The site on this HNH endonuclease from an unclassified Mesorhizobium poses a mixed chemical problem. A strand offers backbone groups that need hydrogen-bond partners, while the helix beside it sets hydrophobic side chains among charged ones. The binder, a nanobody of 114 residues, has to accommodate both surfaces at once.

Target sequence: MPDTEGKMSPEEQKKAIDWLNRKAPNMVCPACKHSSFAIVEHILTPQIHYGGSIIMGGPNYPQFMVVCNNCSHMLTFSAIASGVIPKDPSDGK

Starting nanobody: DVQLQESGGGLVQAGGSLRLSCAASGSTYFRYSMGWWRQAPGKEREFVARIYLLGRTDLADSVKGRFTISIDSAENTLALQMNRLKPEDTAVYYCFAESSGSYWGQGTQVTVSS

Computed backbone of the complex, before any changes:
Amino acid sequence: MPDTEGKMSPEEQKKAIDWLNRKAPNMVCPACKHSSFAIVEHILTPQIHYGGSIIMGGPNYPQFMVVCNNCSHMLTFSAIASGVIPKDPSDGK
Amino acid sequence: DVQLQESGGGLVQAGGSLRLSCAASGSTYFRYSMGWWRQAPGKEREFVARIYLLGRTDLADSVKGRFTISIDSAENTLALQMNRLKPEDTAVYYCFAESSGSYWGQGTQVTVSS
Repeated sequence: MPDTEGKMSPEEQKKAIDWLNRKAPNMVCPACKHSSFAIVEHILTPQIHYGGSIIMGGPNYPQFMVVCNNCSHMLTFSAIASGVIPKDPSDGK
Repeated sequence: DVQLQESGGGLVQAGGSLRLSCAASGSTYFRYSMGWWRQAPGKEREFVARIYLLGRTDLADSVKGRFTISIDSAENTLALQMNRLKPEDTAVYYCFAESSGSYWGQGTQVTVSS
């Protein structure tokens, strides 16, 4: 789990990198075609649009992000579906 | 394979400055930090500085206030600005990147004469 500032541990960052190496071993930046990326240490969670309200405790989509070292293009991936962080065990049970 | 290549080392008089650079090349590559370690003759390799993508840095106490680590946005390279150099800073400086494991450069010699 990320810390109280939303930062991944080194182990979580390594999980994200290992997952990318398995799923996208030949990834290139879609904008500039360079192949060097940095991982952002924070987990990002976009807000779900509830017509202008924020509902706490609802579903969320935690993401990790990589940034192209050449052109700064940003790519995000599901942190839960990739296994970088676990599903909340209280969801839907 | 990924290769890290240092540049900018050399001979400088005490009190002078040097700027080291490090670039990555090769296959697809992901990292969470980059930085520098150094090894003086007869000593163990020691940590110098580390930087994360958004600019958070860690520096060894022995270089705080004298060295600055940065990502050069124009060149997309790691840089180490070394000011007020001392003979004790003489070492081989190694670029590193933290990934699933670590990647290391071959090193560049920095020599500070009295």

All structures and binding outcomes here are computed predictions, with no experiment behind them. Numbering runs sequentially along each chain and follows no antibody scheme.

At the start, the binder's CDR1 lies along the target strand, with Tyr29 and Arg31 pairing backbone to backbone with target Ser35, Phe37 and Ile39. Between them, binder Phe30 sits among target Ile17, Leu20, Met27 and Phe37. In CDR2, Leu53 covers target Ala38, Val40 and Val67. This design is the first running best, and each mutant is built from and compared with the running best of the moment.

The first mutant changes phenylalanine 30 to tyrosine, arginine 31 to isoleucine, arginine 56 to glycine and glycine 101 to arginine, and its predicted affinity decreases. It gives up the side chains that hydrogen-bond to target Asn69 (Arg31) and form a salt bridge with target Glu41 (Arg56). No reliable binding mode emerges, so the loss cannot be traced to one mutation.

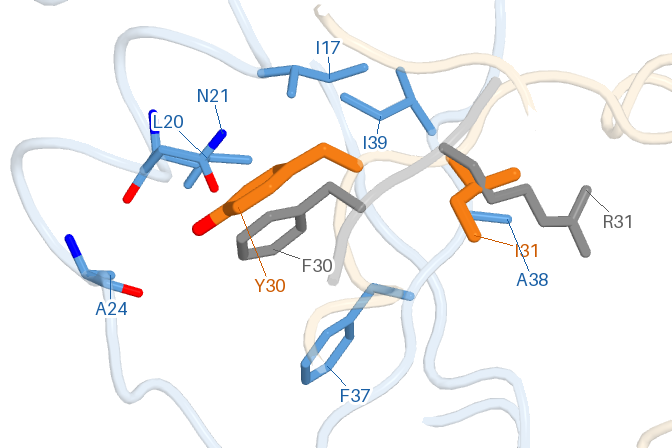
Phenylalanine 30 to tyrosine and arginine 31 to isoleucine, overlaid on the earlier pose, with old side chains gray, new ones orange and target residues, including Ile17 and Phe37, blue. Here and below, any dashes link polar atoms that lie close in one sampled model; only those that persist from model to model count as bonds in the text.

For serine 27 to glycine, arginine 31 to glutamine, leucine 54 to threonine and arginine 56 to leucine, the predicted effect on binding is unfavorable. The same arginines go, along with side chains that graze target Ser35 and Val40. The mutant's placement is too uncertain to explain the result, and the starting design stays.

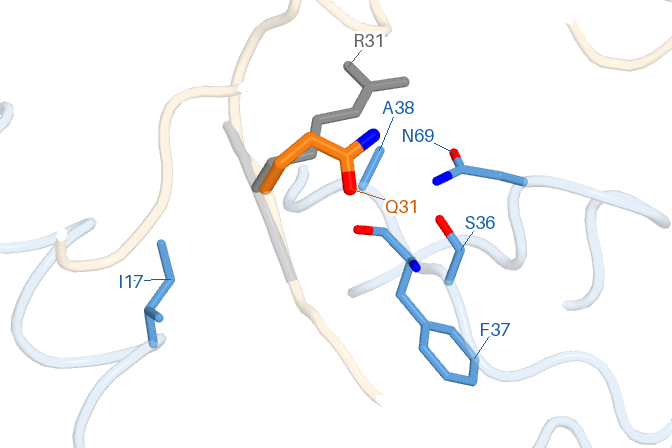
Arginine 31 to glutamine, near target Phe37, Ala38 and Asn69.

A single change is made, tyrosine 32 to isoleucine, and the predicted outcome is improved binding. The tyrosine in this CDR1 position rests only against target Gln13, whereas isoleucine also reaches Lys14, Ile17 and Ile39. A compact, branched hydrophobe appears to fit better between helix and strand, outweighing the lost contact of binder Tyr52 with target Glu41. Ile32 is carried forward.

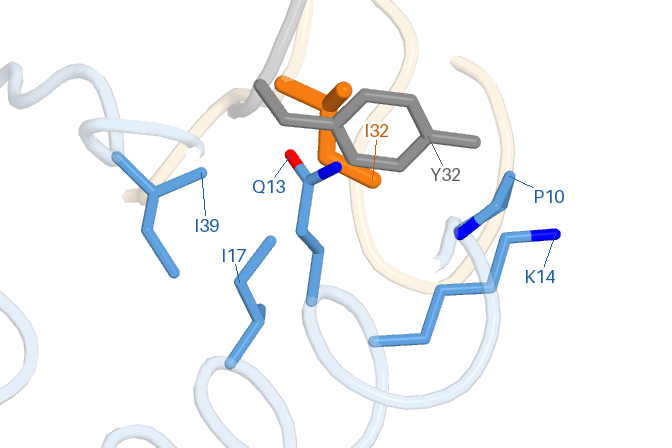
Tyrosine 32 to isoleucine, among target Gln13, Lys14, Ile17 and Ile39.

Introducing tyrosine 29 to phenylalanine, arginine 31 to threonine, leucine 53 to phenylalanine and glycine 101 to proline is predicted to raise binding. Positions 29 and 31 keep their backbone pairing, although Thr31 gives up the arginine's contacts with target Ala38 and Asn69. Phe53 covers the same patch as leucine. Pro101 has no lasting contact, but its CDR3 neighbor Ser100 now meets target Lys14 and makes a backbone hydrogen bond to Asn21. Threonine's preference for strands or a stiffer CDR3 could contribute, though neither is isolated. All four mutations join the running best.

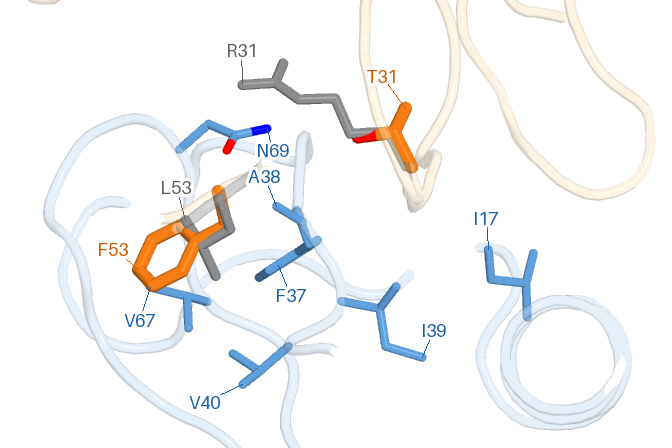
Arginine 31 to threonine and leucine 53 to phenylalanine, beside target Phe37, Ala38, Val40 and Val67.

The phenylalanine 53 to methionine mutant's predicted affinity is roughly maintained. Methionine still touches target Ala38 and Val67 but leaves Val40, and binder Asn76 loses a hydrogen bond to target Asn70. A long, flexible hydrophobe seems an adequate substitute for the ring. With no clear gain, Phe53 stays.

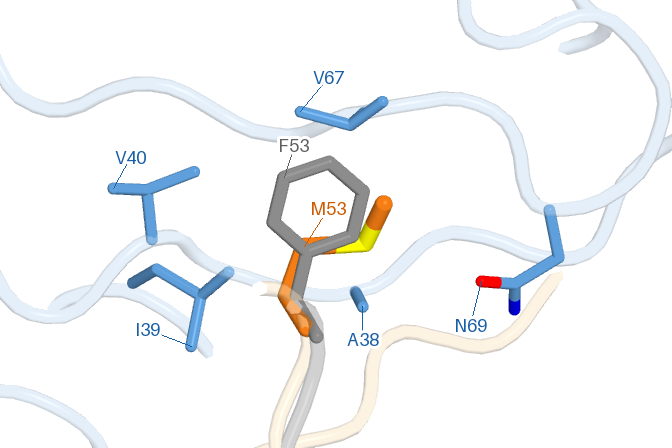
Phenylalanine 53 to methionine, with target Ala38, Val40 and Val67.

For glycine 26 to isoleucine, phenylalanine 30 to tyrosine, glycine 55 to aspartate and arginine 56 to aspartate, the computed effect on binding is favorable. Tyr30 keeps the ring's hydrophobic contacts and adds a hydrogen bond to the backbone of target Ala24. Replacing Arg56 sacrifices the salt bridge with target Glu41 but removes a positive charge near target Lys7. Ile26, Asp55 and Asp56 make no persistent contact.

Nearby, binder Phe53 moves off target Ala38 and Val67 to lie against Val40 and Glu41, binder Leu54 takes up Val67, and binder Ser27 gains a backbone hydrogen bond to target Ser35. The tyrosine hydroxyl is a plausible contributor, but its share cannot be separated from the rest. This mutant becomes the running best.

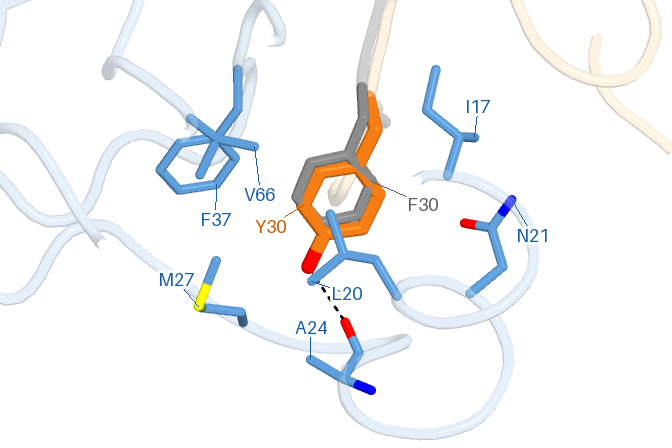
Phenylalanine 30 to tyrosine, among target Ile17, Leu20, Ala24, Met27 and Phe37.

Changing phenylalanine 29 to glycine brings a decline in predicted binding. The backbone pairing with target Ser35 and Phe37 survives, but the binder shifts. Its Ser27 loses the bond to target Ser35 and its Thr28 leaves target Pro25 and Asn26, while binder Ile26 and Tyr30 pick up new contacts. Glycine's flexibility probably makes this stretch a poorer strand, so Phe29 is kept.

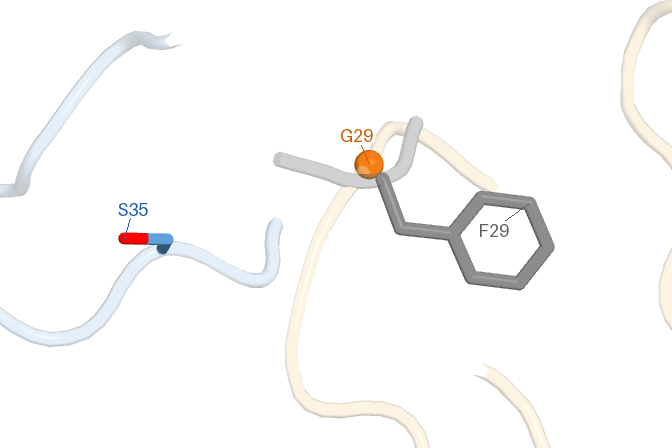
Phenylalanine 29 to glycine, beside target Ser35.

Mutating phenylalanine 53 to isoleucine is expected to lower binding. Isoleucine touches target Val67 in place of Val40 and Glu41. Binder Leu54 loses its own hold on Val67, and framework Ile71 parts from target Asn69. Since methionine is tolerated in the earlier background, the likely difficulty is shorter reach or branching next to the backbone. Phe53 remains.

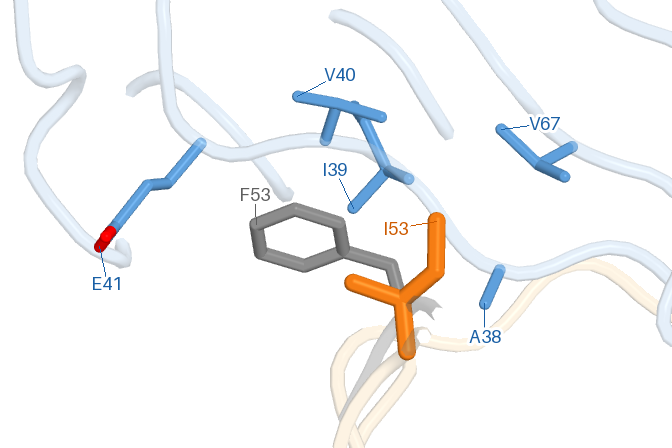
Phenylalanine 53 to isoleucine, with target Val40, Glu41 and Val67.

The isoleucine 32 to asparagine mutant's modelled affinity drops sharply. Asparagine hydrogen-bonds to target Gln13 but abandons the packing against Lys14 and Ile39, and CDR2 loses contact with target Glu41 and Val67. The two side chains are similar in size, which suggests that this position needs nonpolar surface more than a hydrogen bond. Ile32 is retained.

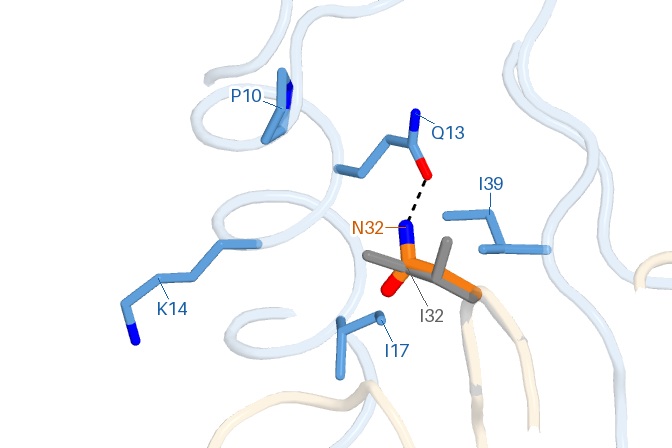
Isoleucine 32 to asparagine, near target Gln13, Lys14 and Ile39.

For tyrosine 30 to serine, phenylalanine 53 to valine, serine 99 to arginine and serine 100 to glycine, the predicted effect is strongly unfavorable, and the mutant is set aside. It has no dependable bound structure. Plausible costs include removing the ring that lies against target Leu20, Met27 and Phe37, and placing arginine near target Lys14.

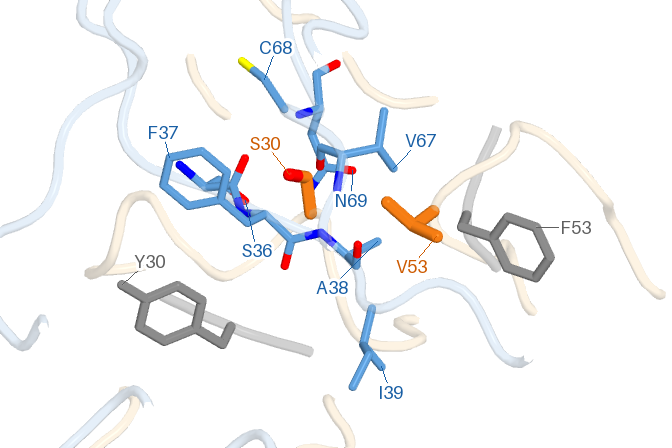
Tyrosine 30 to serine and phenylalanine 53 to valine, overlaid on the earlier pose by target Phe37, Ala38 and Val67.

One change is made, serine 100 to histidine, and the outcome is a steep decline in predicted binding. In the running best, Ser100 lies against target Lys14 and Ile17 and hydrogen-bonds to Asp18. Histidine keeps the packing but loses that bond. Binder Tyr30, Ile32 and Leu54 also lose touch with target Ile17, Lys14 and Val67, respectively, as though the larger ring props the interface apart. Ser100 stays.

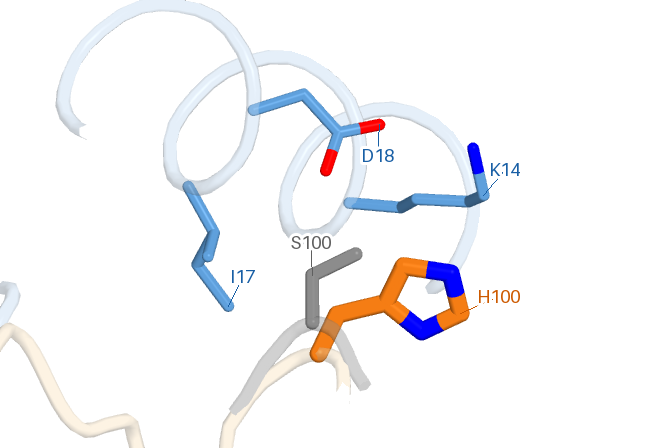
Serine 100 to histidine, facing target Lys14, Ile17 and Asp18.

Introducing serine 27 to histidine, threonine 28 to leucine, phenylalanine 29 to asparagine and serine 100 to tryptophan is predicted to lower binding greatly. The new contacts cannot be assigned with confidence. Leucine lacks the hydroxyl with which Thr28 can bond to the backbone of target Met27, and tryptophan may crowd the helix around target Asp18. None of these mutations is kept.

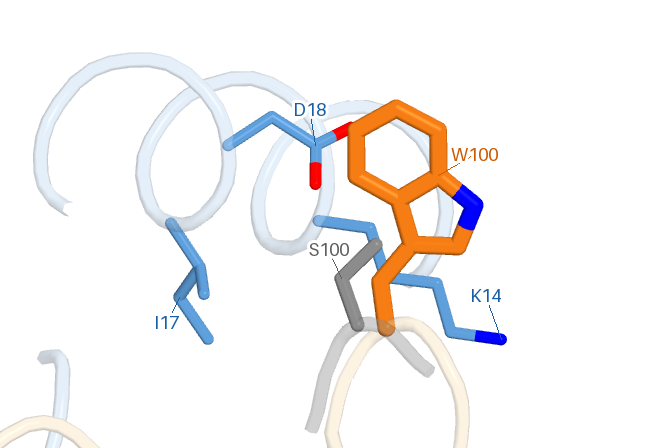
Serine 100 to tryptophan, overlaid on the earlier pose by target Lys14, Ile17 and Asp18.

With phenylalanine 29 to tyrosine, tyrosine 30 to phenylalanine, phenylalanine 53 to leucine and serine 100 to aspartate, predicted affinity decreases greatly. The first three restore starting residues and their contacts, which costs the hydrogen bond to target Ala24. Asp100 touches target Lys14 and gains a backbone bond to Asn21, but puts a negative charge beside Asp18, the serine's former partner. Repulsion is a reasonable suspect, though it is not tested alone. The running best is unchanged.

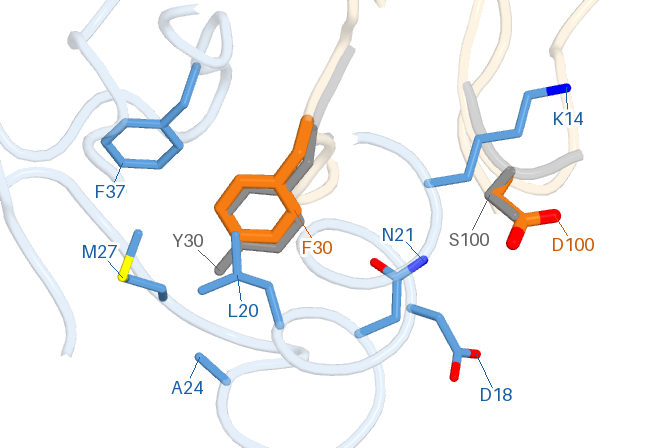
Tyrosine 30 to phenylalanine and serine 100 to aspartate, with target Lys14, Asp18, Asn21 and Ala24.

For serine 27 to threonine, phenylalanine 29 to tyrosine, serine 99 to phenylalanine and serine 100 to proline, the modelled effect on binding is very unfavorable. Thr27 and Tyr29 preserve the backbone bonds, and Phe99 only brushes target Ile17. Pro100 keeps target Lys14 but loses Ile17 and the bond to Asp18, while binder Ile32 slips off Lys14. The contacts point toward CDR3 as the likelier cause, and the mutant is dropped.

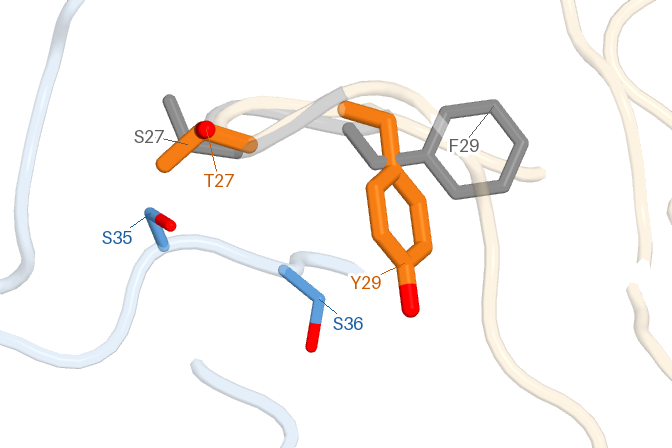
Phenylalanine 29 to tyrosine and serine 27 to threonine, beside target Ser35 and Ser36.

The binder is changed by tyrosine 30 to phenylalanine, threonine 31 to isoleucine, isoleucine 32 to tyrosine and phenylalanine 53 to isoleucine, and predicted binding declines severely. No trustworthy pose is available to explain it. Tyr32 and Ile53 have each fared less well than the residues they replace, however, and Phe30 has no hydroxyl for target Ala24. The running best stands.

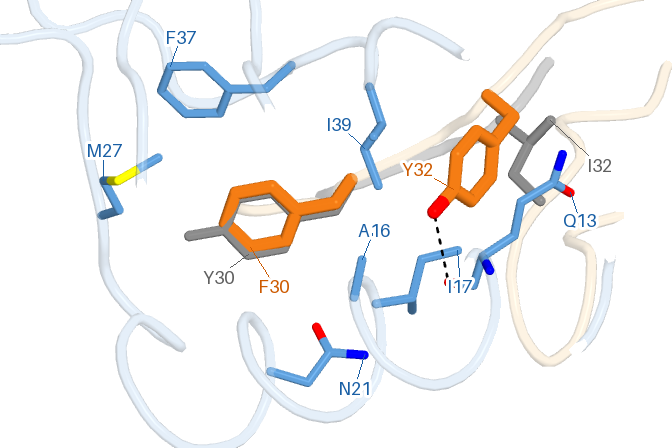
Tyrosine 30 to phenylalanine and isoleucine 32 to tyrosine, among target Gln13, Ile17, Phe37 and Ile39.

Introducing tyrosine 30 to phenylalanine, isoleucine 32 to glutamate, serine 99 to glutamine and serine 100 to glutamate is expected to lower binding sharply. The bound arrangement is again uncertain. Judging from the old contacts, Glu32 would bring a charge against target Ile39, and Glu100 would face target Asp18. These mutations are not carried forward.

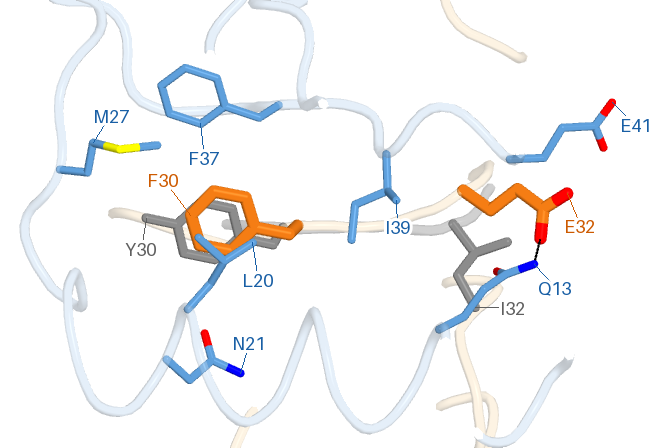
Tyrosine 30 to phenylalanine and isoleucine 32 to glutamate, with target Gln13, Met27, Phe37 and Ile39.

The best design overall is the sixth mutant, which differs from the start in carrying Ile26, Phe29, Tyr30, Thr31, Ile32, Phe53, Asp55, Asp56 and Pro101. Its predicted binding is far better than that of the starting nanobody, and its interface is modelled with moderate confidence.

Final sequence: DVQLQESGGGLVQAGGSLRLSCAASISTFYTISMGWWRQAPGKEREFVARIYFLDDTDLADSVKGRFTISIDSAENTLALQMNRLKPEDTAVYYCFAESSPSYWGQGTQVTVSS

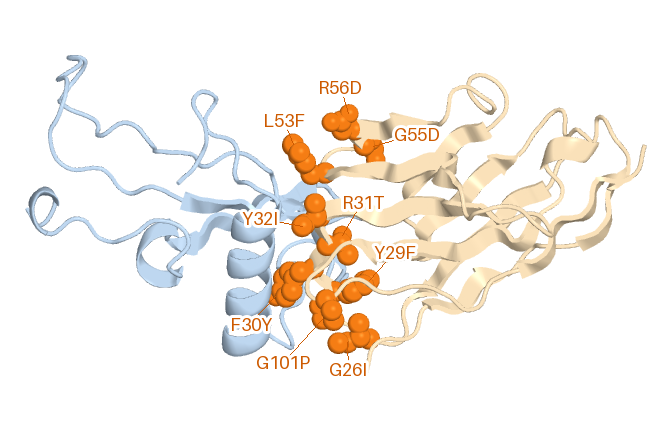
The whole final complex, with the target pale blue, the binder pale orange and the side chains that differ from the start as orange spheres.

The predictions favor a binder whose CDR1 pairs with target Ser35, Phe37 and Ile39 through strand-compatible residues at 29 and 31, with Thr28 against the adjacent loop. They favor an aromatic ring at 30, where tyrosine can also reach target Ala24, and a compact hydrophobe at 32 between helix and strand. In CDR2, phenylalanine or methionine suits position 53, and Leu54 can cover target Val67 and Met74. In CDR3, a small hydrogen-bond donor, serine, suits position 100 opposite target Asp18. Single mutations argue against glycine at 29, tyrosine or asparagine at 32, isoleucine at 53 and histidine at 100. Combined mutations suggest, less firmly, avoiding a small residue at 30, an acid at 32, and an acid, proline or tryptophan at 100.